# Mutating a nanobody against a HigA family antidote protein

The target, a HigA family addiction module antidote protein from Pseudidiomarina: MTKQFKPTIKRRIRHPGEIFKQQFIVRYNLKIQDAANKLHINRVQLSRFLNGHDAVTVTLARKLEVATNVSAEYWLNRQARFNLHEAQRQQHEVQAESLFG

The starting nanobody, numbered sequentially like the target: EVQLVESGGGLVEAGGSLRLSCVASGLTSSIGAMAWFRQVPGQEREFVSHIILRAGWTYYADSVKGRFTISRDNAKNAMYLQMNELKPDDTAVYYCAAQRVGSGGLLDPSGYAFWGQGTQVTVSS

Modelled complex:
């Protein structure tokens, strides 16, 4: 049996909130208030996360693990990957020099 | 170090009901989710239903939605599958499976580290 959300080879880097929305809210037909209650966060905080406006904190990642059984590390790693992709897409330059000549 | 034992299978006429049980023992605090899969000889294991133990969220394959209900009893470390309105197509060996905390992959057999030996369900027409 194949997973419904198996991504294609050219998939975009999704914010962790979009992943949670698709794989849990939509898949399980959850009401937003019920998901917020299970996560012990208010509805506004959850809505901001689902829409990609708030980053995953360590605290939220741990709550997501309890609620979804998907590891906190997964959620934090997805956030980091999203952040790096967004910085590259926006062409933010950084100033640094090699520690090794 | 987690052992799962299924029971409750048997022969039943179409339209009938059965209740499967799965009792977990060993290091059960390491379990984050439990599921039922089923298998017909010559086919891969098919997802039936799961429950995420801490959140209580349940999910069902489309083929059983509305007819089967998964539940648990934390005091007994048990999970149940109430199977109503059984059809000949439900005939299979039913397996209980358990997933470690944090594993993910809730619909895929590869996400489950612990498996029971299975219980036969046969639905006659």
């Amino acid at each position: 049996m194949t997973k419904q959300f198996k991504p294609t080879i050219k998939r975009r880097i999704r914010h962790p909130g979009e992943i949670f929305k698709q794989q849990f809210i939509v898949r399980y037909n959850l009401k937003i208030q019920d998901a917020a209650n299970k996560l012990h966060i208010n509805r506004v905080q959850l809505s901001r996360f689902l829409n990609g406006h708030d980053a995953v904190t360590v605290t939220l990642a741990r709550k997501l693990e309890v609620a979804t059984n998907v590891s906190a590390e997964y959620w934090l790693n997805r956030q980091a990957r999203f952040n790096l992709h967004e910085a590259q897409r926006q062409q933010h330059e950084v100033q640094a020099e090699s520690l090794f000549g | 170090e987690v052992q799962l034992v299924e029971s409750g299978g048997g022969l039943v006429e179409a339209g009938g009901s059965l209740r499967l049980s799965c009792v977990a023992s060993g290091l059960t605090s390491s379990i984050g989710a439990m599921a039922w899969f089923r298998q017909v000889p010559g086919q891969e294991r098919e997802f039936v239903s799961h429950i995420i133990l801490r959140a209580g969220w349940t999910y069902y394959a489309d083929s059983v939605k509305g007819r089967f209900t998964i539940s648990r009893d934390n005091a007994k470390n048990a999970m149940y599958l109430q199977m109503n309105e059984l059809k000949p197509d439900d005939t299979a060996v039913y397996y209980c499976a358990a997933q470690r905390v944090g594993s993910g992959g809730l619909l895929d057999p590869s996400g489950y580290a612990f498996w029971g030996q299975g219980t036969q369900v046969t639905v006659s027409s």

All structures and outcomes here were predicted by a structural model, and none was measured.

## 1. G32D

With G32D, the binder's predicted engagement with the target was severely impaired. Gly32, in CDR1, had only grazed the target's Asn69, and the mutant could not be placed reliably. There may have been too little room for a charged side chain.

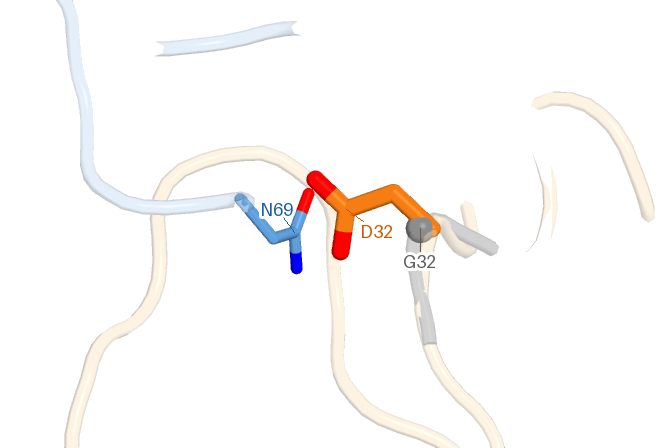
G32D laid onto the baseline pose near target Asn69, with the old side chain gray, the new one orange and target residues blue. Throughout, dashed lines are the polar contacts of just the one model drawn; only those that persist from model to model count as bonds in the text.

## 2. G102P and S103K

For G102P with S103K, predicted binding went sharply downward. Both original CDR3 residues had hydrogen-bonded through their backbones to the target's Asn69, and Gly102 also to Ser71. No dependable pose emerged. Proline restricts the backbone and lacks an amide hydrogen, which could have disrupted this pairing, though the lysine may also have contributed.

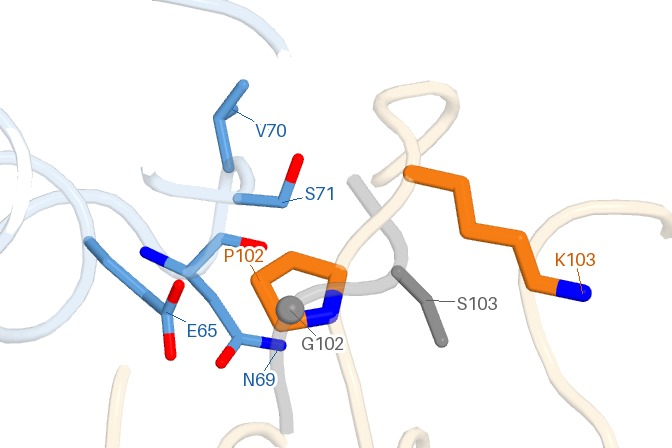
G102P and S103K laid onto the baseline pose beside target Glu65, Asn69, Val70 and Ser71.

## 3. R54V and A55G

Once R54V and A55G were made, the modelled interaction was weakened and its geometry became uncertain. In CDR2, Arg54 had rested on the target's Val66, while Ala55 touched Ala67 and made a backbone hydrogen bond to Lys38. Glycine may have cost packing and loosened the loop, but the two effects were not separated.

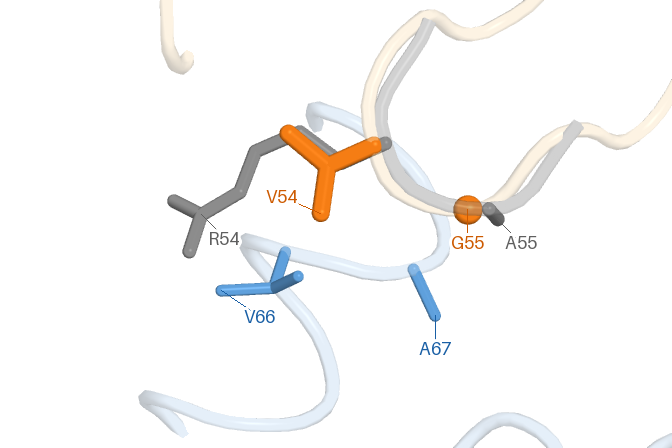
R54V and A55G near target Val66 and Ala67.

## 4. R54F and L107V

When the binder took on R54F and L107V, its predicted engagement was roughly preserved. Phe54 covered the target's Val66 as arginine had, whereas the shorter Val107 in CDR3 lost leucine's contact with the target's Arg27. Either both mutations mattered little or they offset each other. The starting design remained the baseline.

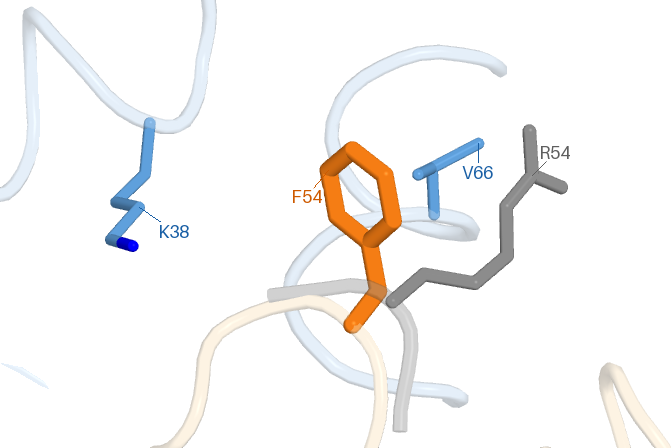
R54F beside target Lys38 and Val66.

## 5. G102L and L107M

G102L with L107M sent predicted binding downward. Leu102 lay against the target's Glu65 and Ser71, but the backbone bonds from binder positions 102 and 103 disappeared. Met107 hardly reached the target's Arg27. The added packing, including binder Ile52 against target Tyr28, apparently did not repay these losses.

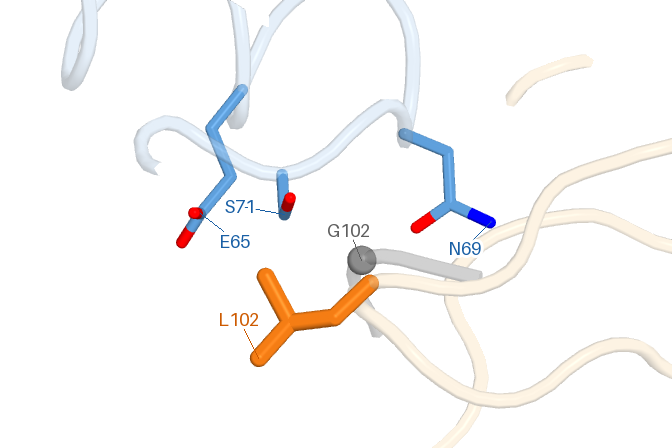
G102L among target Glu65, Asn69 and Ser71.

## 6. S103A and L107F

Once S103A and L107F were in place, the modelled interaction was strengthened. Ala103 kept the backbone bond to the target's Asn69, so that bond did not need serine's hydroxyl. Phe107 replaced leucine against the target's Arg27, and binder Ile52 gained contact with target Tyr28. An aromatic face suits arginine's long, flat-ended side chain, a plausible but unisolated source of the gain. This mutant became the baseline.

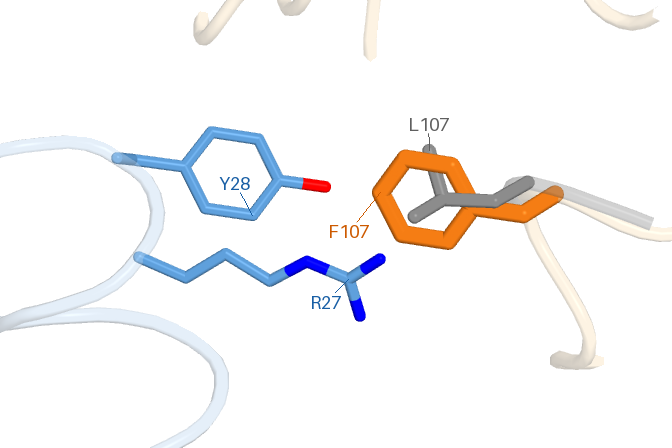
L107F beside target Arg27 and Tyr28.

## 7. G32S and F107E

With G32S and F107E, predicted engagement was badly impaired, and no convincing pose was found. Serine added bulk where Gly32 had skimmed the target's Asn69, and glutamate removed the ring lying on the target's Arg27. Its complementary charge offered no evident rescue, although either mutation could have been responsible.

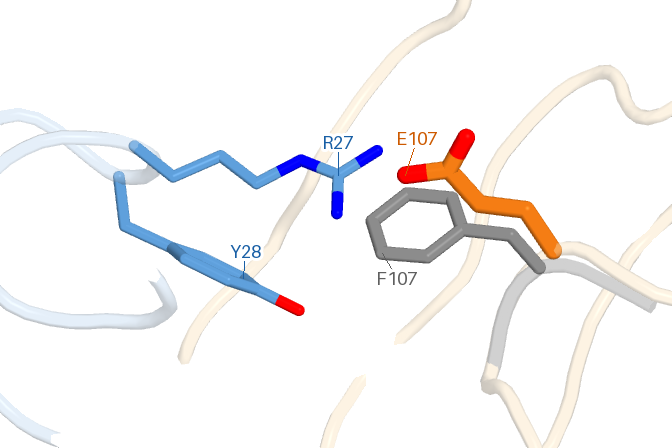
F107E laid onto the baseline pose near target Arg27 and Tyr28.

## 8. I52M and G102M

For I52M with G102M, predicted binding fell steeply. Ile52, in CDR2, had fitted against the target's Tyr28 and Thr68, and Gly102 had supplied backbone bonds to Asn69 and Ser71. The mutant's placement was unreliable, so I could only suspect that long, flexible methionines fitted these sites poorly.

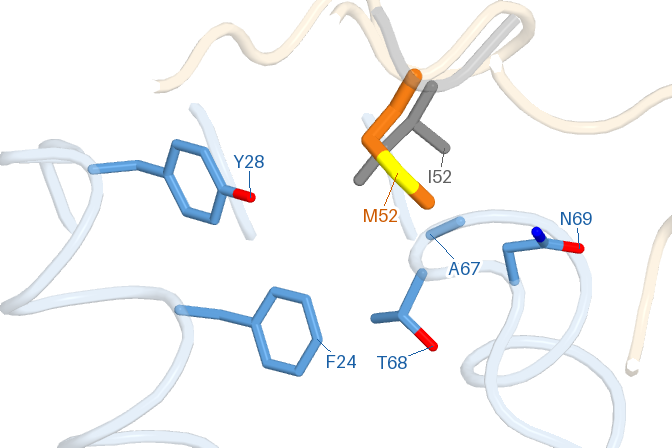
I52M among target Phe24, Tyr28, Ala67, Thr68 and Asn69.

## 9. R100G and G102S

After R100G and G102S, the modelled interaction was weaker. Both CDR3 positions kept their backbone bonds to the target's Asn69. Ser102 touched the target's Glu65 and Ser71 and hydrogen-bonded to Glu65, but lost the backbone pairing with Ser71. That exchange may have been unfavorable, or Gly100 may have made the loop too mobile.

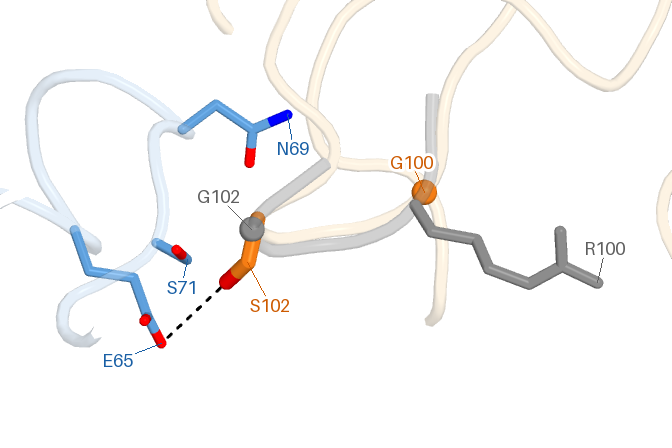
R100G and G102S near target Glu65, Asn69 and Ser71.

## 10. Y59P and F107D

When the binder took on Y59P and F107D, its predicted engagement was greatly impaired. Tyr59, in CDR2, had covered the target's Arg27 and Tyr28, whereas proline reached only Tyr28. Binder Asp107 and Arg54 formed salt bridges with target Arg27 and Glu65, respectively. However, binder His50 lost its hydrogen bond to Tyr28, Ile52 its packing there, and Ala55 its backbone bond to the target's Lys38. Two new charge pairs seemingly could not offset two missing rings and a disturbed CDR2.

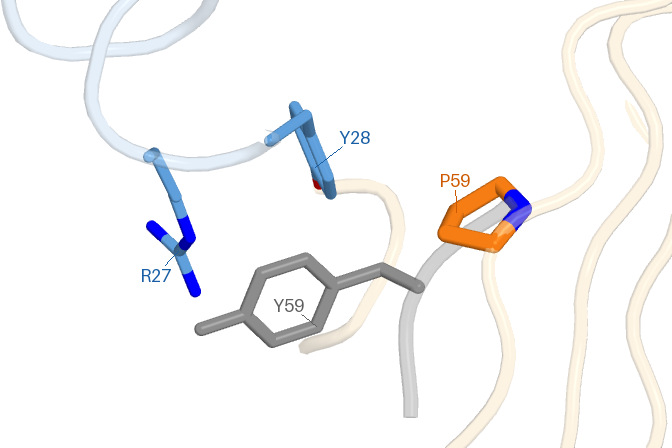
Y59P beside target Arg27 and Tyr28.

## 11. A55S and V101A

A55S with V101A moved predicted binding upward. Ser55 retained alanine's contacts with the target's Lys38 and Ala67 and added a hydrogen bond to the Ala67 backbone. In CDR3, Val101 had only brushed the target's Glu65 and Asn69, and alanine brushed just Asn69. The new bond was the likelier explanation, though it was not tested alone. Both mutations joined the baseline.

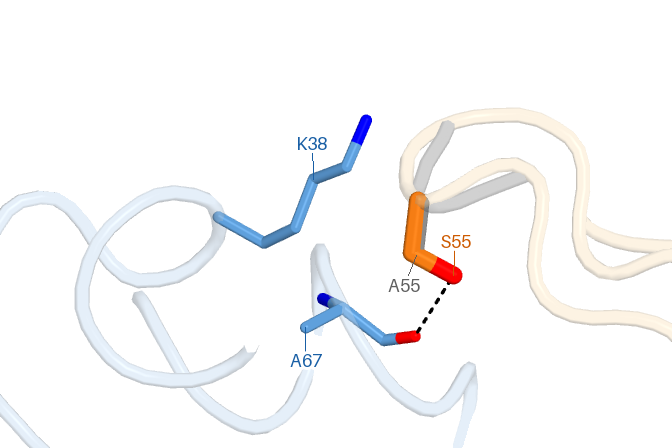
A55S beside target Lys38 and Ala67.

## 12. S55L and W57Y

Once S55L and W57Y were made, the modelled interaction was severely undermined, leaving no trustworthy pose. Trp57, in CDR2, had made the binder's broadest contact, spanning the target's Phe24, Tyr28, Leu30, Ala35, Lys38 and Ala67, as well as Phe20. Tyrosine probably filled this largely hydrophobic site less well, while the bulkier Leu55 could not supply serine's side-chain bond to Ala67.

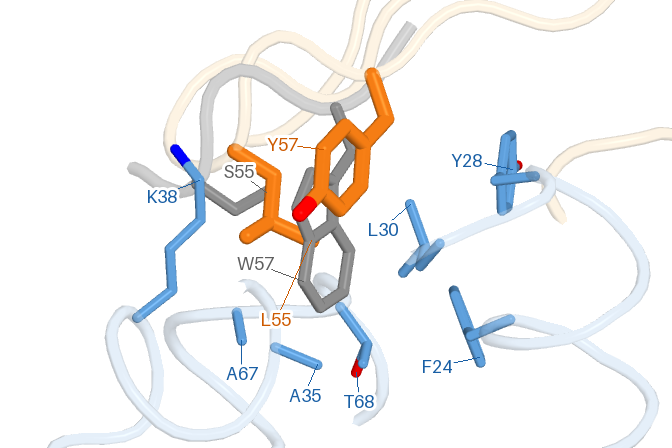
S55L and W57Y among target Phe24, Tyr28, Leu30, Ala35, Lys38, Ala67 and Thr68.

## 13. H50Y and I52N

With H50Y and I52N, predicted engagement was heavily impaired, and the binder could not be positioned with confidence. His50 had both touched and hydrogen-bonded to the target's Tyr28, while Ile52 lay against the target's Thr68. A larger ring may have spoiled the first fit, and a polar amide the second.

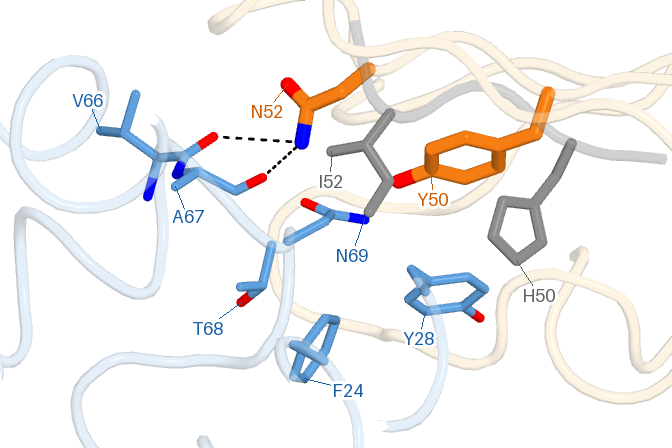
H50Y and I52N near target Phe24, Tyr28, Val66, Ala67, Thr68 and Asn69.

## 14. R54I

R54I alone raised predicted binding. Isoleucine sat on the target's Val66 just as arginine had, so no new contact explained the gain. A compact hydrophobic side chain may simply have suited valine better than a flexible, charged one. The earlier valine and phenylalanine at this position had come with other mutations, which could have masked a similar benefit. Ile54 was carried into the baseline.

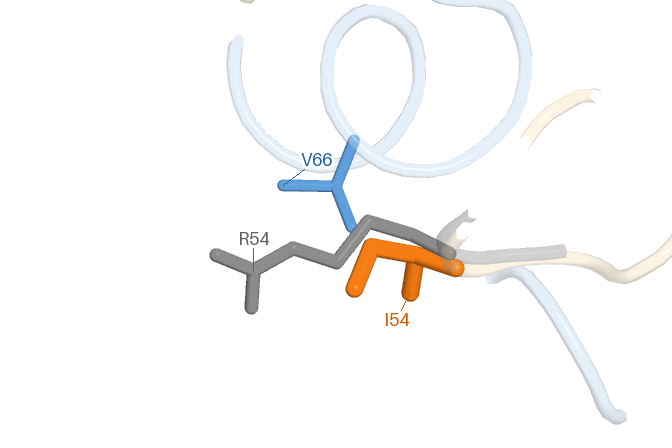
R54I beside target Val66.

## 15. F107I

After F107I, the modelled interaction was much weaker. In this baseline Phe107 lay against both Arg27 and Tyr28 of the target, whereas isoleucine made only glancing contact with Arg27. Binder Ile52 picked up Tyr28 without making good the loss. As a single mutation, this was the clearest evidence that the ring mattered here beyond mere hydrophobicity.

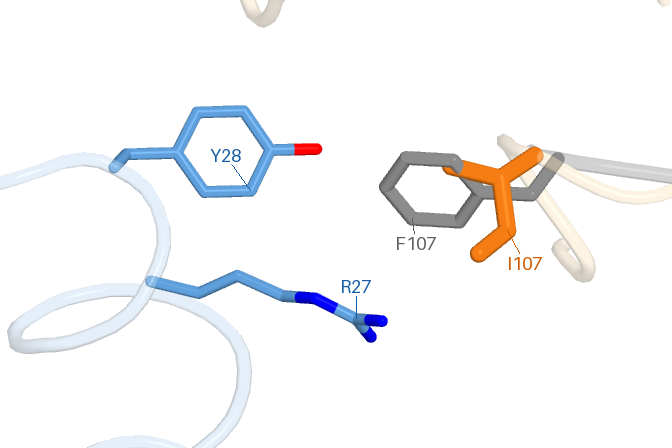
F107I beside target Arg27 and Tyr28.

## 16. L106V and F107M

When the binder took on L106V and F107M, its predicted engagement was impaired. Leu106, in CDR3, had reached the target's Phe24, but the shorter valine held no stable contact. Met107 only skimmed the target's Arg27 and Tyr28. Binder Ile52 again gained Tyr28, yet thinner packing at both mutated positions probably outweighed it.

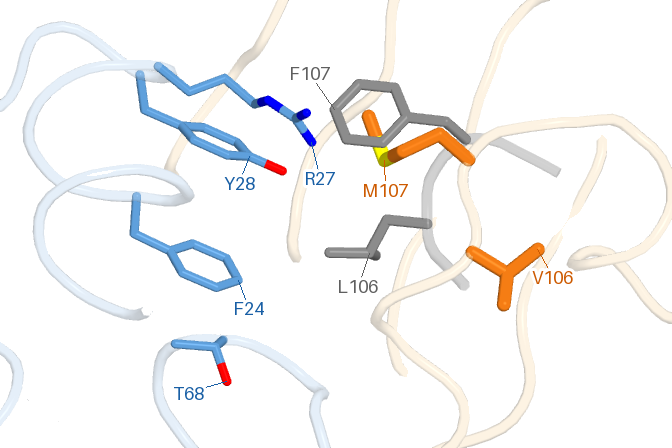
L106V and F107M near target Phe24, Arg27, Tyr28 and Thr68.

## The final design and what the target favors

The best design was mutant 14, carrying R54I, A55S, V101A, S103A and L107F. Its interface was modelled with confidence, and its predicted binding was far better than that of the starting nanobody.

Final sequence: EVQLVESGGGLVEAGGSLRLSCVASGLTSSIGAMAWFRQVPGQEREFVSHIILISGWTYYADSVKGRFTISRDNAKNAMYLQMNELKPDDTAVYYCAAQRAGAGGLFDPSGYAFWGQGTQVTVSS

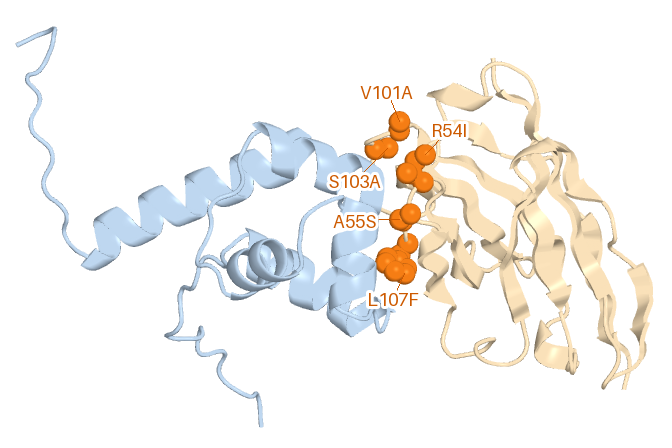
The final complex, with the target pale blue, the binder pale orange and the side chains that differ from the start as orange spheres.

On the target's helices, the predictions favored close, largely hydrophobic packing. Binder Trp57 filled the site around Phe24, Tyr28 and Leu30, with Leu106 also on Phe24. Aromatic rings at binder positions 59 and 107 covered Arg27 and Tyr28, and His50 hydrogen-bonded to Tyr28. Isoleucines at 52 and 54 suited the target's Thr68 and Val66, while a small, polar Ser55 bonded to Lys38 and Ala67.

At the target's loop, the predictions favored backbone pairing. Binder Arg100, Gly102, Ala103 and Gly104 all bonded to Asn69 through their main chains, supported by Gln99, and Gly102 also paired with Ser71.

The predictions argued against replacing binder Gly32 or Gly102, shrinking Trp57 or Leu106, or exchanging Phe107 for an aliphatic or acidic residue. Most of these mutations were tested only in pairs, so the firmest preferences were for glycine at 32, isoleucine at 54 and phenylalanine at 107.